Scientist: The target is 1-acyl-sn-glycerol-3-phosphate acyltransferase from Brevibacterium, possibly just one domain of it.
Target sequence: MRAAFRRSIRLVHRPTVTGLENVPLTGPVIIASNHRSFVDSVYLSALSPRQVCFMAKEEYFTGKGPKGLASRTFFQAVGSFPVRRGSTADAVKALEDGEDILRQGKIFGIYPEGTRTRTGAIGTGKTGAAELAIRTGATIVPVGIMGTEDVMAVEQRFPRPATFTVRFGEPIPAPARQQPAGPQRRALTEQIMAAIAELVDDA
Starting minibinder, 78 residues: SRRERKLREIRRLLRLLDRLMSVIDEIEEELEEERAAAAAAGDGDSDEEEEDDRELLAMMRLMTYELFVFAISSVLNQ

Structure prediction before any mutation:
């Protein structure tokens, strides 16, 4: 499925993709990206050298009726995981699920801002990516994605053939665990956010 | 001819795409009816669910579209 999507995306959108060599070919990787559009997870997964696992809302996997069936089929095929919204227990479960993916030697995708920024501004980052890197030793690859907001509005039946840009940045190795852990997570998060901002600003 | 066979296969794929998009349209209509019923019951908290549903349907349309572009491209490359 990824190869099919990648060919279609390259044909229709002709995206500018740089830095693919920065993604390790084996072992656990955290892709930390800004977020411009609901399409970003599809495009990052298709364009990455390896499959990228993203979290998806639990309701996409547990809903009833035709919506629930279609949603489960699509997100299971993409390899996304359910996560519940708005609860501390859900945040803990999301970290545990991400950790499990990384311990399997897979790529876990995360949006450190937690929300889409349609204005292009880079906000403050949440520490989840840093926490996972420290727990698992996974390499962090920062990613800048620009222009995907022009591909498809939620009310459109078909995407536009808009071009977009994806830049995979220099890998950030996981630091050795330190005490106290809070300042370490914050410092690494700031490094990740600065790297993402630089990748976006080069546009 | 080979060219005519390719064109027939592409037309078949385009008809299938239209049918799949119509199924998604039907799901959207069902969700609109559910939202209308919830609004009549005074559930003002449904705005976030409405946006989530719209994004889900849009993602399904995008993935369906991209799969069919691949399928058509494959026919053309035979």
């Amino acid at each position: 499925m990824r190869a099919a999507f990648r060919r279609s995306i390259r044909l229709v959108h002709r995206p500018t993709v740089t830095g693919l060599e920065n993604v390790p070919l084996t072992g656990p990787v955290i892709i930390a990206s800004n977020h411009r559009s609901f399409v970003d997870s599809v495009y990052l997964s298709a364009l990455s050298p390896r499959q990228v696992c993203f979290m998806a809302k639990e309701e996409y996997f547990t809903g009833k009726g035709p919506k629930g069936l279609a949603s489960r089929t699509f997100f299971q095929a993409v390899g996304s995981f359910p996560v519940r919204r708005g609860s501390t227990a859900d945040a803990v479960k999301a970290l545990e699920d991400g950790e499990d993916i990384l311990r399997q030697g897979k790529i876990f995708g995360i949006y450190p801002e937690g929300t889409r920024t349609r204005t292009g501004a880079i906000g403050t980052g949440k520490t989840g990516a840093a926490e996972l890197a420290i727990r698992t030793g996974a390499t962090i690859v920062p990613v800048g994605i620009m222009g995907t907001e022009d591909v498809m509005a939620v009310e459109q039946r078909f995407p536009r053939p808009a071009t977009f840009t994806v830049r995979f940045g220099e890998p950030i190795p996981a630091p050795a665990r330190q005490q106290p852990a809070g300042p370490q997570r914050r410092a690494l998060t700031e490094q990740i956010m600065a790297a993402i901002a630089e990748l976006v600003d080069d546009a | 001819s080979r060219r005519e066979r390719k064109l027939r296969e592409i037309r078949r794929l385009l008809r299938l795409l239209d049918r799949l998009m119509s199924v998604i349209d039907e799901i959207e209509e069902e969700l609109e009816e559910e939202r209308a019923a919830a609004a009549a019951a005074g559930d003002g908290d449904s705005d976030e669910e409405e946006e989530d549903d719209r994004e889900l349907l849009a993602m399904m349309r995008l993935m369906t579209y991209e799969l069919f572009v691949f399928a058509i491209s494959s026919v053309l490359n035979q």
Every structure and every verdict on binding below is computed; none of it was measured at the bench.

Scientist: What is the expected affinity change for the E51F, A58V variant? Both residues sit on the binder's helix 2.

Colleague: A large decrease, by prediction, so the starting design stays as the reference. In the reference, E51 only grazes the target's R118 and V154, while A58 packs against its F38 and V154. With both mutations in, the model no longer places the binder reliably, so there are no new contacts to read. Valine is bulkier than alanine, and crowding at 58 is a plausible cause, but E51F could equally be to blame.

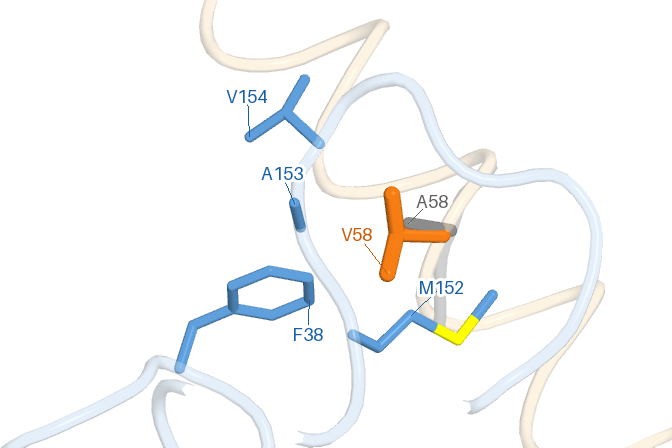
Close-up of A58V near the target's F38, M152, A153 and V154, with the old side chain in gray, the new one in orange and the target's residues in blue. The close-ups each come from a single predicted structure, whose polar contacts are dashed; the description keeps to bonds found in a majority of the models.

Scientist: Is D18Q with E28R something I'd regret ordering, binding-wise? Both are on helix 1.

Colleague: Not according to the prediction: binding improves, and both mutations go into the reference. The contacts don't really explain why. D18 forms a salt bridge with the target's R157, and Q18 has no steady contact. Position 28 touches nothing lasting before or after. Elsewhere, the binder's R61 side chain now hydrogen-bonds to the backbone of the target's V154 and Q156, and L67 packs on M1, while E55 loses its salt bridge with R116. What we can say is that the D18 salt bridge looks dispensable.

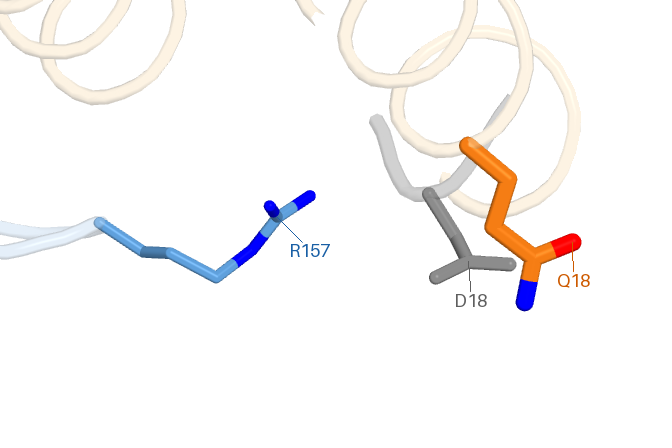
Close-up of D18Q beside the target's R157.

Scientist: If we swap in E34Y on helix 1 and A58Y on helix 2, does the binder hold onto the target any differently?

Colleague: Yes, it is predicted to lose hold badly, and the reference is unchanged. E34 makes a salt bridge with the target's K67, and A58 again sits against F38 and V154. The variant has no trustworthy pose, so what the tyrosines do is unknown. My inference is that tyrosine gives up the negative charge K67 was paired with, and is also much larger than the alanine it replaces at 58. The two effects can't be separated here.

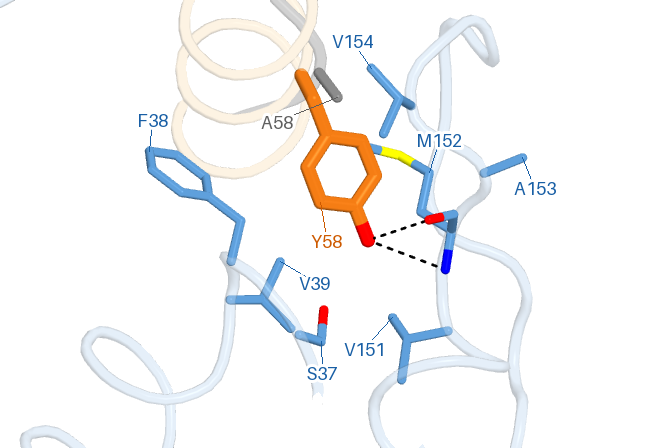
Close-up of A58Y near the target's S37, F38, V39, V151, M152, A153 and V154.

Scientist: What happens to affinity for the target when L31F and Y65I are introduced into the binder, one on each helix?

Colleague: Predicted affinity holds about steady, so neither is carried forward. F31 rests on the target's K67 just as L31 did. I65 keeps Y65's packing on F158 and P159 but drops V12. Around them, M21 lets go of F158, I27 shifts from K67 to A70, and V69 loses S8, while E30 gains P66 and E34 packs on K67. Probably little changes because both new side chains are still hydrophobic and cover much the same surface.

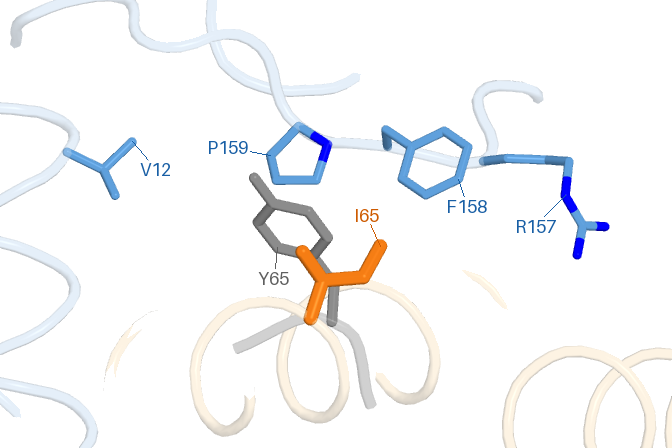
Close-up of Y65I near the target's V12, R157, F158 and P159.

Scientist: What is the expected affinity change for the M21Y, A58Y, M60I, E66Q variant? M21 is on helix 1, the others on helix 2.

Colleague: A large decrease is predicted, and the reference stays put. Before the change, M21 packs on the target's R157 and F158, A58 on F38 and V154, and M60 on A70, S71 and F74. E66 is busier: its side chain hydrogen-bonds to S8, H13 and Y43, and its backbone also bonds to S8. The new pose is too uncertain to interpret. A58Y has now appeared in two failing candidates, which fits a size limit at 58, but its companions differ each time and could have done the damage.

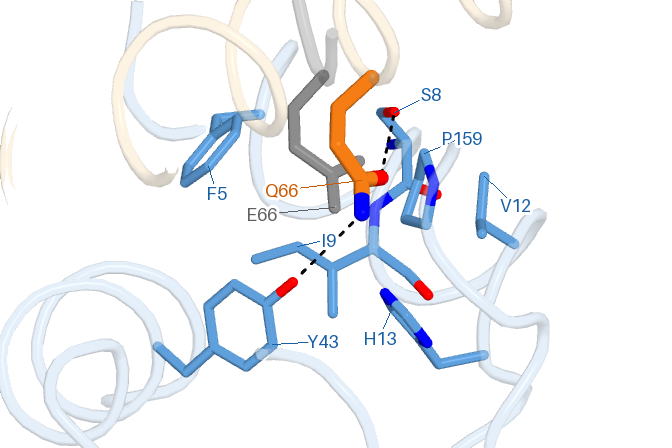
Close-up of E66Q near the target's F5, S8, I9, V12, H13, Y43 and P159.

Scientist: Would I regret ordering Y65F with S73D, both on helix 2?

Colleague: The prediction says no: binding improves, and both join the reference. F65 keeps the packing on the target's F158 and P159, though it loses V12. S73 merely brushes L11, whereas D73 packs on it and forms a salt bridge with R7. L17 also picks up F158. The likeliest contributor is the new negative charge facing R7, though the pair was only tried together.

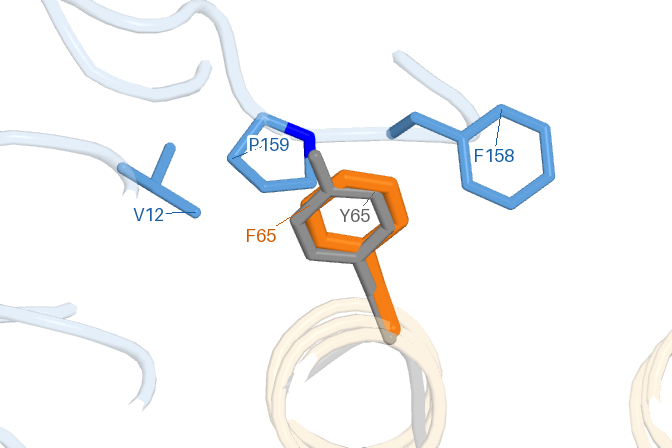
Close-up of Y65F near the target's V12, F158 and P159.

Scientist: Does the binder hold on any differently with E34R on helix 1 and E49Q, R54M and A58L on helix 2?

Colleague: Yes, much less well by prediction, so all four are dropped. R34 loses the salt bridge E34 had with the target's K67. Q49 loses even E49's light touch on K57. M54 still packs on V154, as R54 did, and L58 reaches M152 as well as F38 and V154. R61 also gains packing on M152, while D52 loses its salt bridge with R116. The extra packing at 58 evidently doesn't rescue the design. One plausible reason is charge: arginine at 34 sets positive against positive K67.

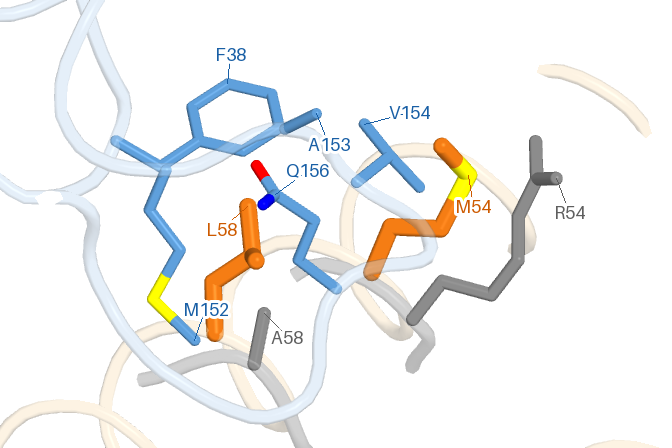
Close-up of A58L and R54M near the target's F38, M152, A153, V154 and Q156.

Scientist: What happens to affinity when V23F goes into helix 1, and R54K, A58G and E66Y into helix 2?

Colleague: Affinity is predicted to rise, and all four mutations enter the reference. F23 packs on the target's P66 and A70, where V23 had no steady contact. K54 keeps V154 and adds packing and a salt bridge with E155. G58 only skims F38, M152 and V154, less than alanine did. Y66 keeps hydrogen bonds to H13 and Y43, keeps its backbone bond to S8, and now packs on I9, H13 and Y43 as well as F5 and S8. There are costs: D52 loses salt bridges with R85 and R116, and R61 loses its bond to the backbone of Q156. The broad aromatic ring at 66 may account for part of the gain, but nothing here isolates it.

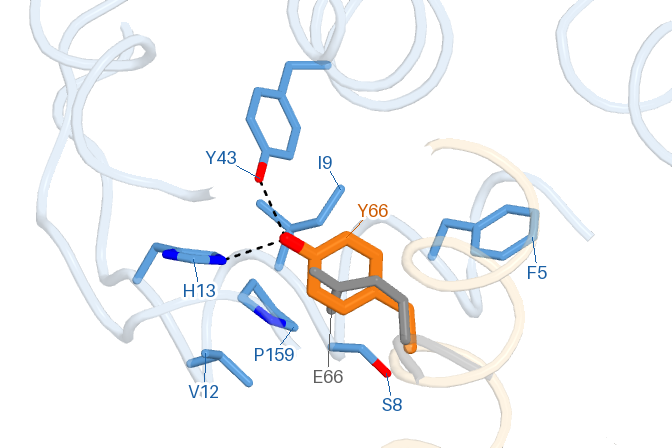
Close-up of E66Y near the target's F5, S8, I9, V12, H13, Y43 and P159.

Scientist: What is the expected affinity change for the R61M, F70I variant, both on helix 2?

Colleague: A large decrease is predicted, and the reference holds. The contacts don't account for it. M61 packs on the target's R157 just as R61 did. I70 keeps F70's packing on A4 and R7, and the backbone hydrogen bond to S8. D52 even regains a salt bridge with R116, though D53 ends up near E59, a like charge. Isoleucine does lack phenylalanine's aromatic ring, but that is only a possible clue.

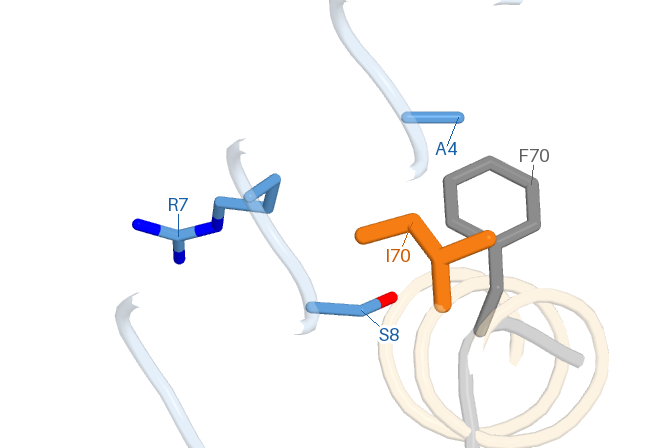
Close-up of F70I near the target's A4, R7 and S8.

Scientist: Is L17F on helix 1 with E49K on helix 2 one to regret, binding-wise?

Colleague: Not really; predicted binding is about the same, and the reference is kept. F17 packs properly on the target's F158, which L17 barely reached. K49 finds no steady partner, so E49's salt bridge with R85 is gone. M21 loses F158, D52 its packing on K57, and L62 its packing on V42, while R61 comes close to the like-charged R157. Better aromatic packing at 17 may be offsetting the lost charge pair at 49.

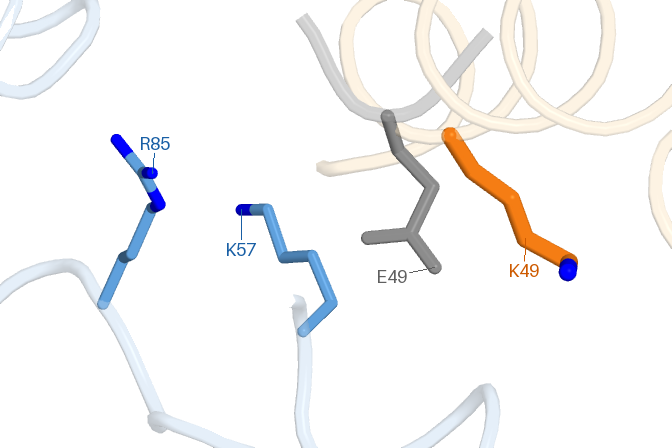
Close-up of E49K near the target's K57 and R85.

Scientist: If we swap in G58F and V69T on helix 2, does the grip on the target change?

Colleague: Yes, it is predicted to weaken greatly, so neither is kept. F58 packs on the target's M152, A153 and V154, far more than G58 did. T69 stays on S8 but gives up V12. Meanwhile L62 loses V42 and M152, and D52 loses its backbone hydrogen bond to Y60, though Y66 gains P159. A large ring at 58 may be pushing neighbors out of place, which would fit the earlier failures there, but V69T shares the suspicion.

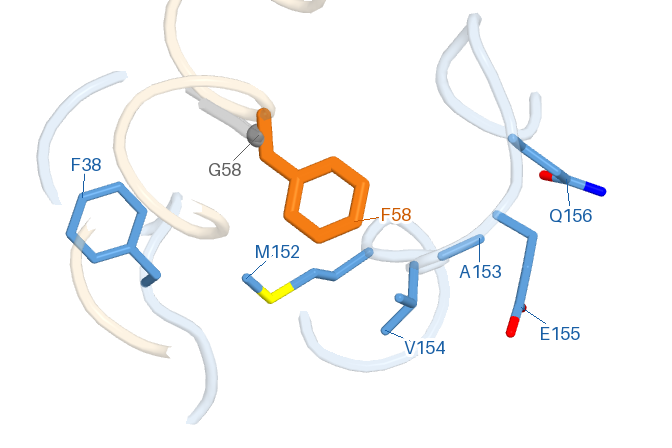
Close-up of G58F near the target's F38, M152, A153, V154, E155 and Q156.

Scientist: What happens to affinity with F23L on helix 1 and E48F on helix 2?

Colleague: It is predicted to stay about level, and the reference doesn't change. L23 loses F23's packing on the target's P66 and A70. F48 merely grazes R116, exactly as E48 did. The smaller leucine seems not to reach the target, yet the prediction hardly registers it, so the contact at 23 may be worth little.

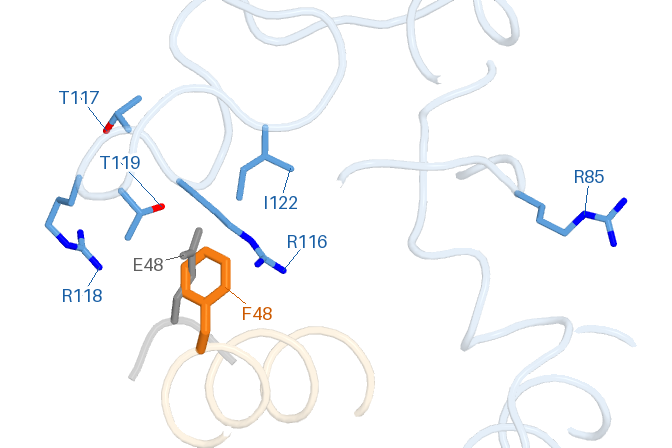
Close-up of E48F near the target's R85, R116, T117, R118, T119 and I122.

Scientist: What affinity change is expected for the L56P, G58A variant, again on helix 2?

Colleague: A decrease, by prediction, and the reference stands. L56 packs on the target's Y60 and F75; P56 keeps Y60, touches E59 and loses F75. A58 recovers the packing on F38 and V154. D52 loses its backbone hydrogen bond to Y60, K54 loses its packing on E155, and both D52 and D53 sit near like-charged E59, though E55 gains a hydrogen bond to Y60. Proline disrupts helices, so it is the likelier culprit, but G58A isn't cleared.

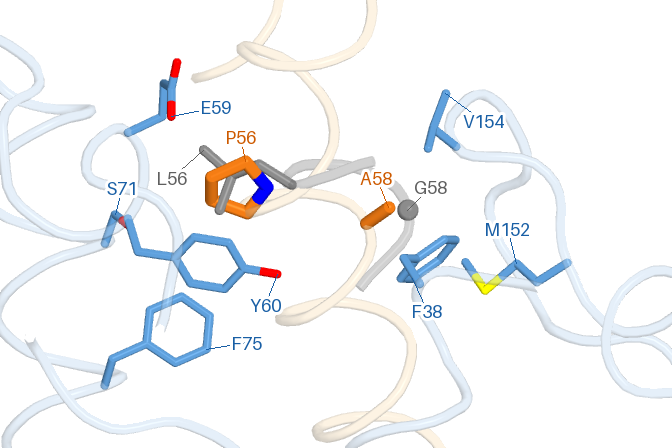
Close-up of L56P and G58A near the target's F38, E59, Y60, S71, F75, M152 and V154.

Scientist: Would M60F with Y66S, both on helix 2, be a regrettable order?

Colleague: Probably; predicted binding gets worse, and the reference remains. F60 keeps the target's S71 and F74 and adds A70. S66 retains only packing on F5 and the backbone bond to S8, losing the hydrogen bonds to H13 and Y43 and the packing on S8, I9, H13 and Y43. M59 trades V42 for F74, L62 gains Y43, and F70 loses its backbone bond to S8. Serine is probably too small to fill tyrosine's place.

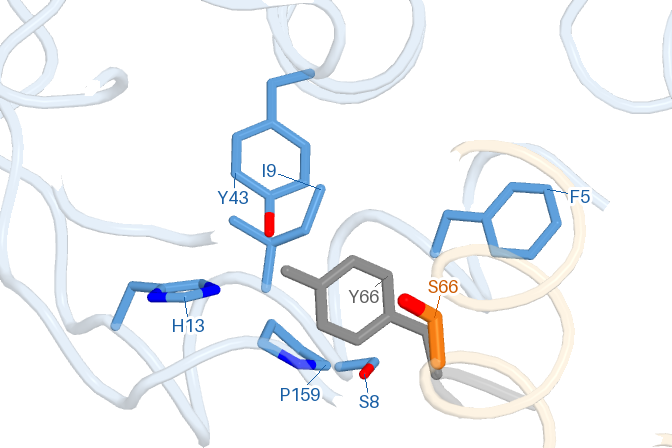
Close-up of Y66S near the target's F5, S8, I9, H13, Y43 and P159.

Scientist: Does the binder hold on differently with K54M and L62P on helix 2?

Colleague: Yes, far more weakly by prediction, so both are rejected. M54 loses the salt bridge with the target's E155 and barely meets V154. P62 keeps V39 and M152 but drops V42 and P159. R61 gains packing on Q156 and a hydrogen bond to its backbone, and Y66 gains P159, without making up the difference. Proline's disruption of the helix is a likely factor, alongside the lost charge pair.

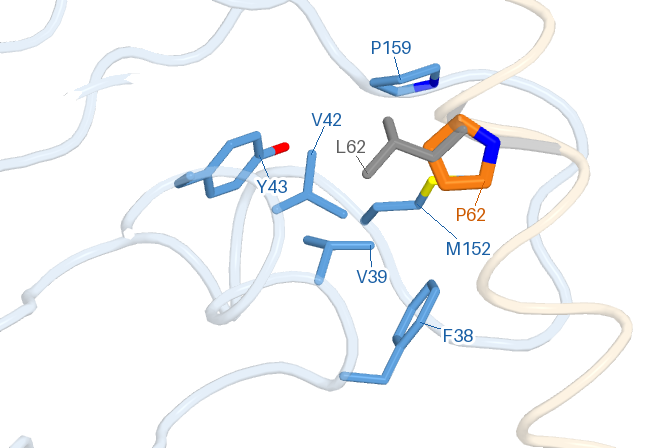
Close-up of L62P near the target's F38, V39, V42, Y43, M152 and P159.

Scientist: And what happens to affinity with L56A, G58A, R61L and M63G, all on helix 2?

Colleague: It is predicted to fall, and the reference stays. A56 still packs on the target's Y60 and F75, A58 on F38 and V154, and L61 on R157. G63, however, only grazes F5 and F74 and loses V78. D52 and K54 lose their salt bridges with K57 and E155, while E26 gains one with K67. Glycine has no side chain to fill methionine's space, a plausible reason, though four mutations came together.

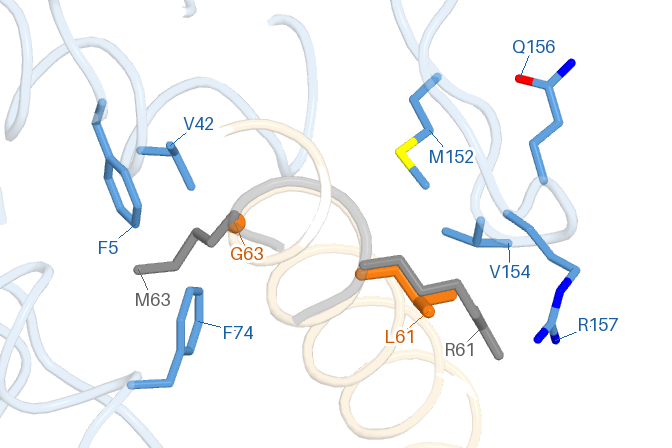
Close-up of R61L and M63G near the target's F5, V42, F74, M152, V154, Q156 and R157.

Scientist: So which design comes out on top overall?

Colleague: The reference as it now stands, carrying D18Q, V23F, E28R, R54K, A58G, Y65F, E66Y and S73D. It is predicted to bind far better than the starting design.
Best design: SRRERKLREIRRLLRLLQRLMSFIDEIREELEEERAAAAAAGDGDSDEEEEDDKELLGMMRLMTFYLFVFAIDSVLNQ

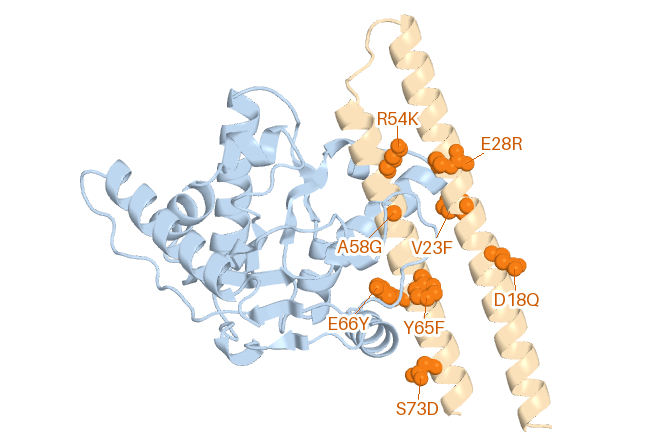
The whole final complex, with the target in pale blue, the binder in pale orange and the side chains that differ from the start as orange spheres.

Scientist: What does this target want from a binder?

Colleague: The predictions favor a helix 2 that carries most of the interface. Its hydrophobic face, L56, M59, M60, L62, M63, F65 and L67, lies against target residues such as F5, V39, V42, F74, F75, F158 and P159. Keep those side chains hydrophobic and large enough to reach. Avoid proline at 56 and 62, and glycine at 63; each came with a predicted loss, though always in company.

Position 58 wants something small. Valine, leucine, tyrosine and phenylalanine all appeared in much weaker candidates, even when they made more contact. Glycine is in the best design, but its edge over alanine was never isolated.

At 66, tyrosine combines ring packing with hydrogen bonds to H13 and Y43; candidates with glutamine or serine there fell back. Phenylalanine at 70 also looks worth keeping, though F70I was tested only alongside R61M.

Charge should complement the target. Acids at 25, 52, 55 and 73 face R157, K57, R116 and R7, and lysine at 54 faces E155. An acid at 34, near K67, looks sensible, since both replacements came with large losses. But not every salt bridge matters: D18 was replaced in an improved design, and losing E49's was roughly neutral alongside L17F. So favor a snug fit around 58 and well-matched charges, rather than simply the most contacts.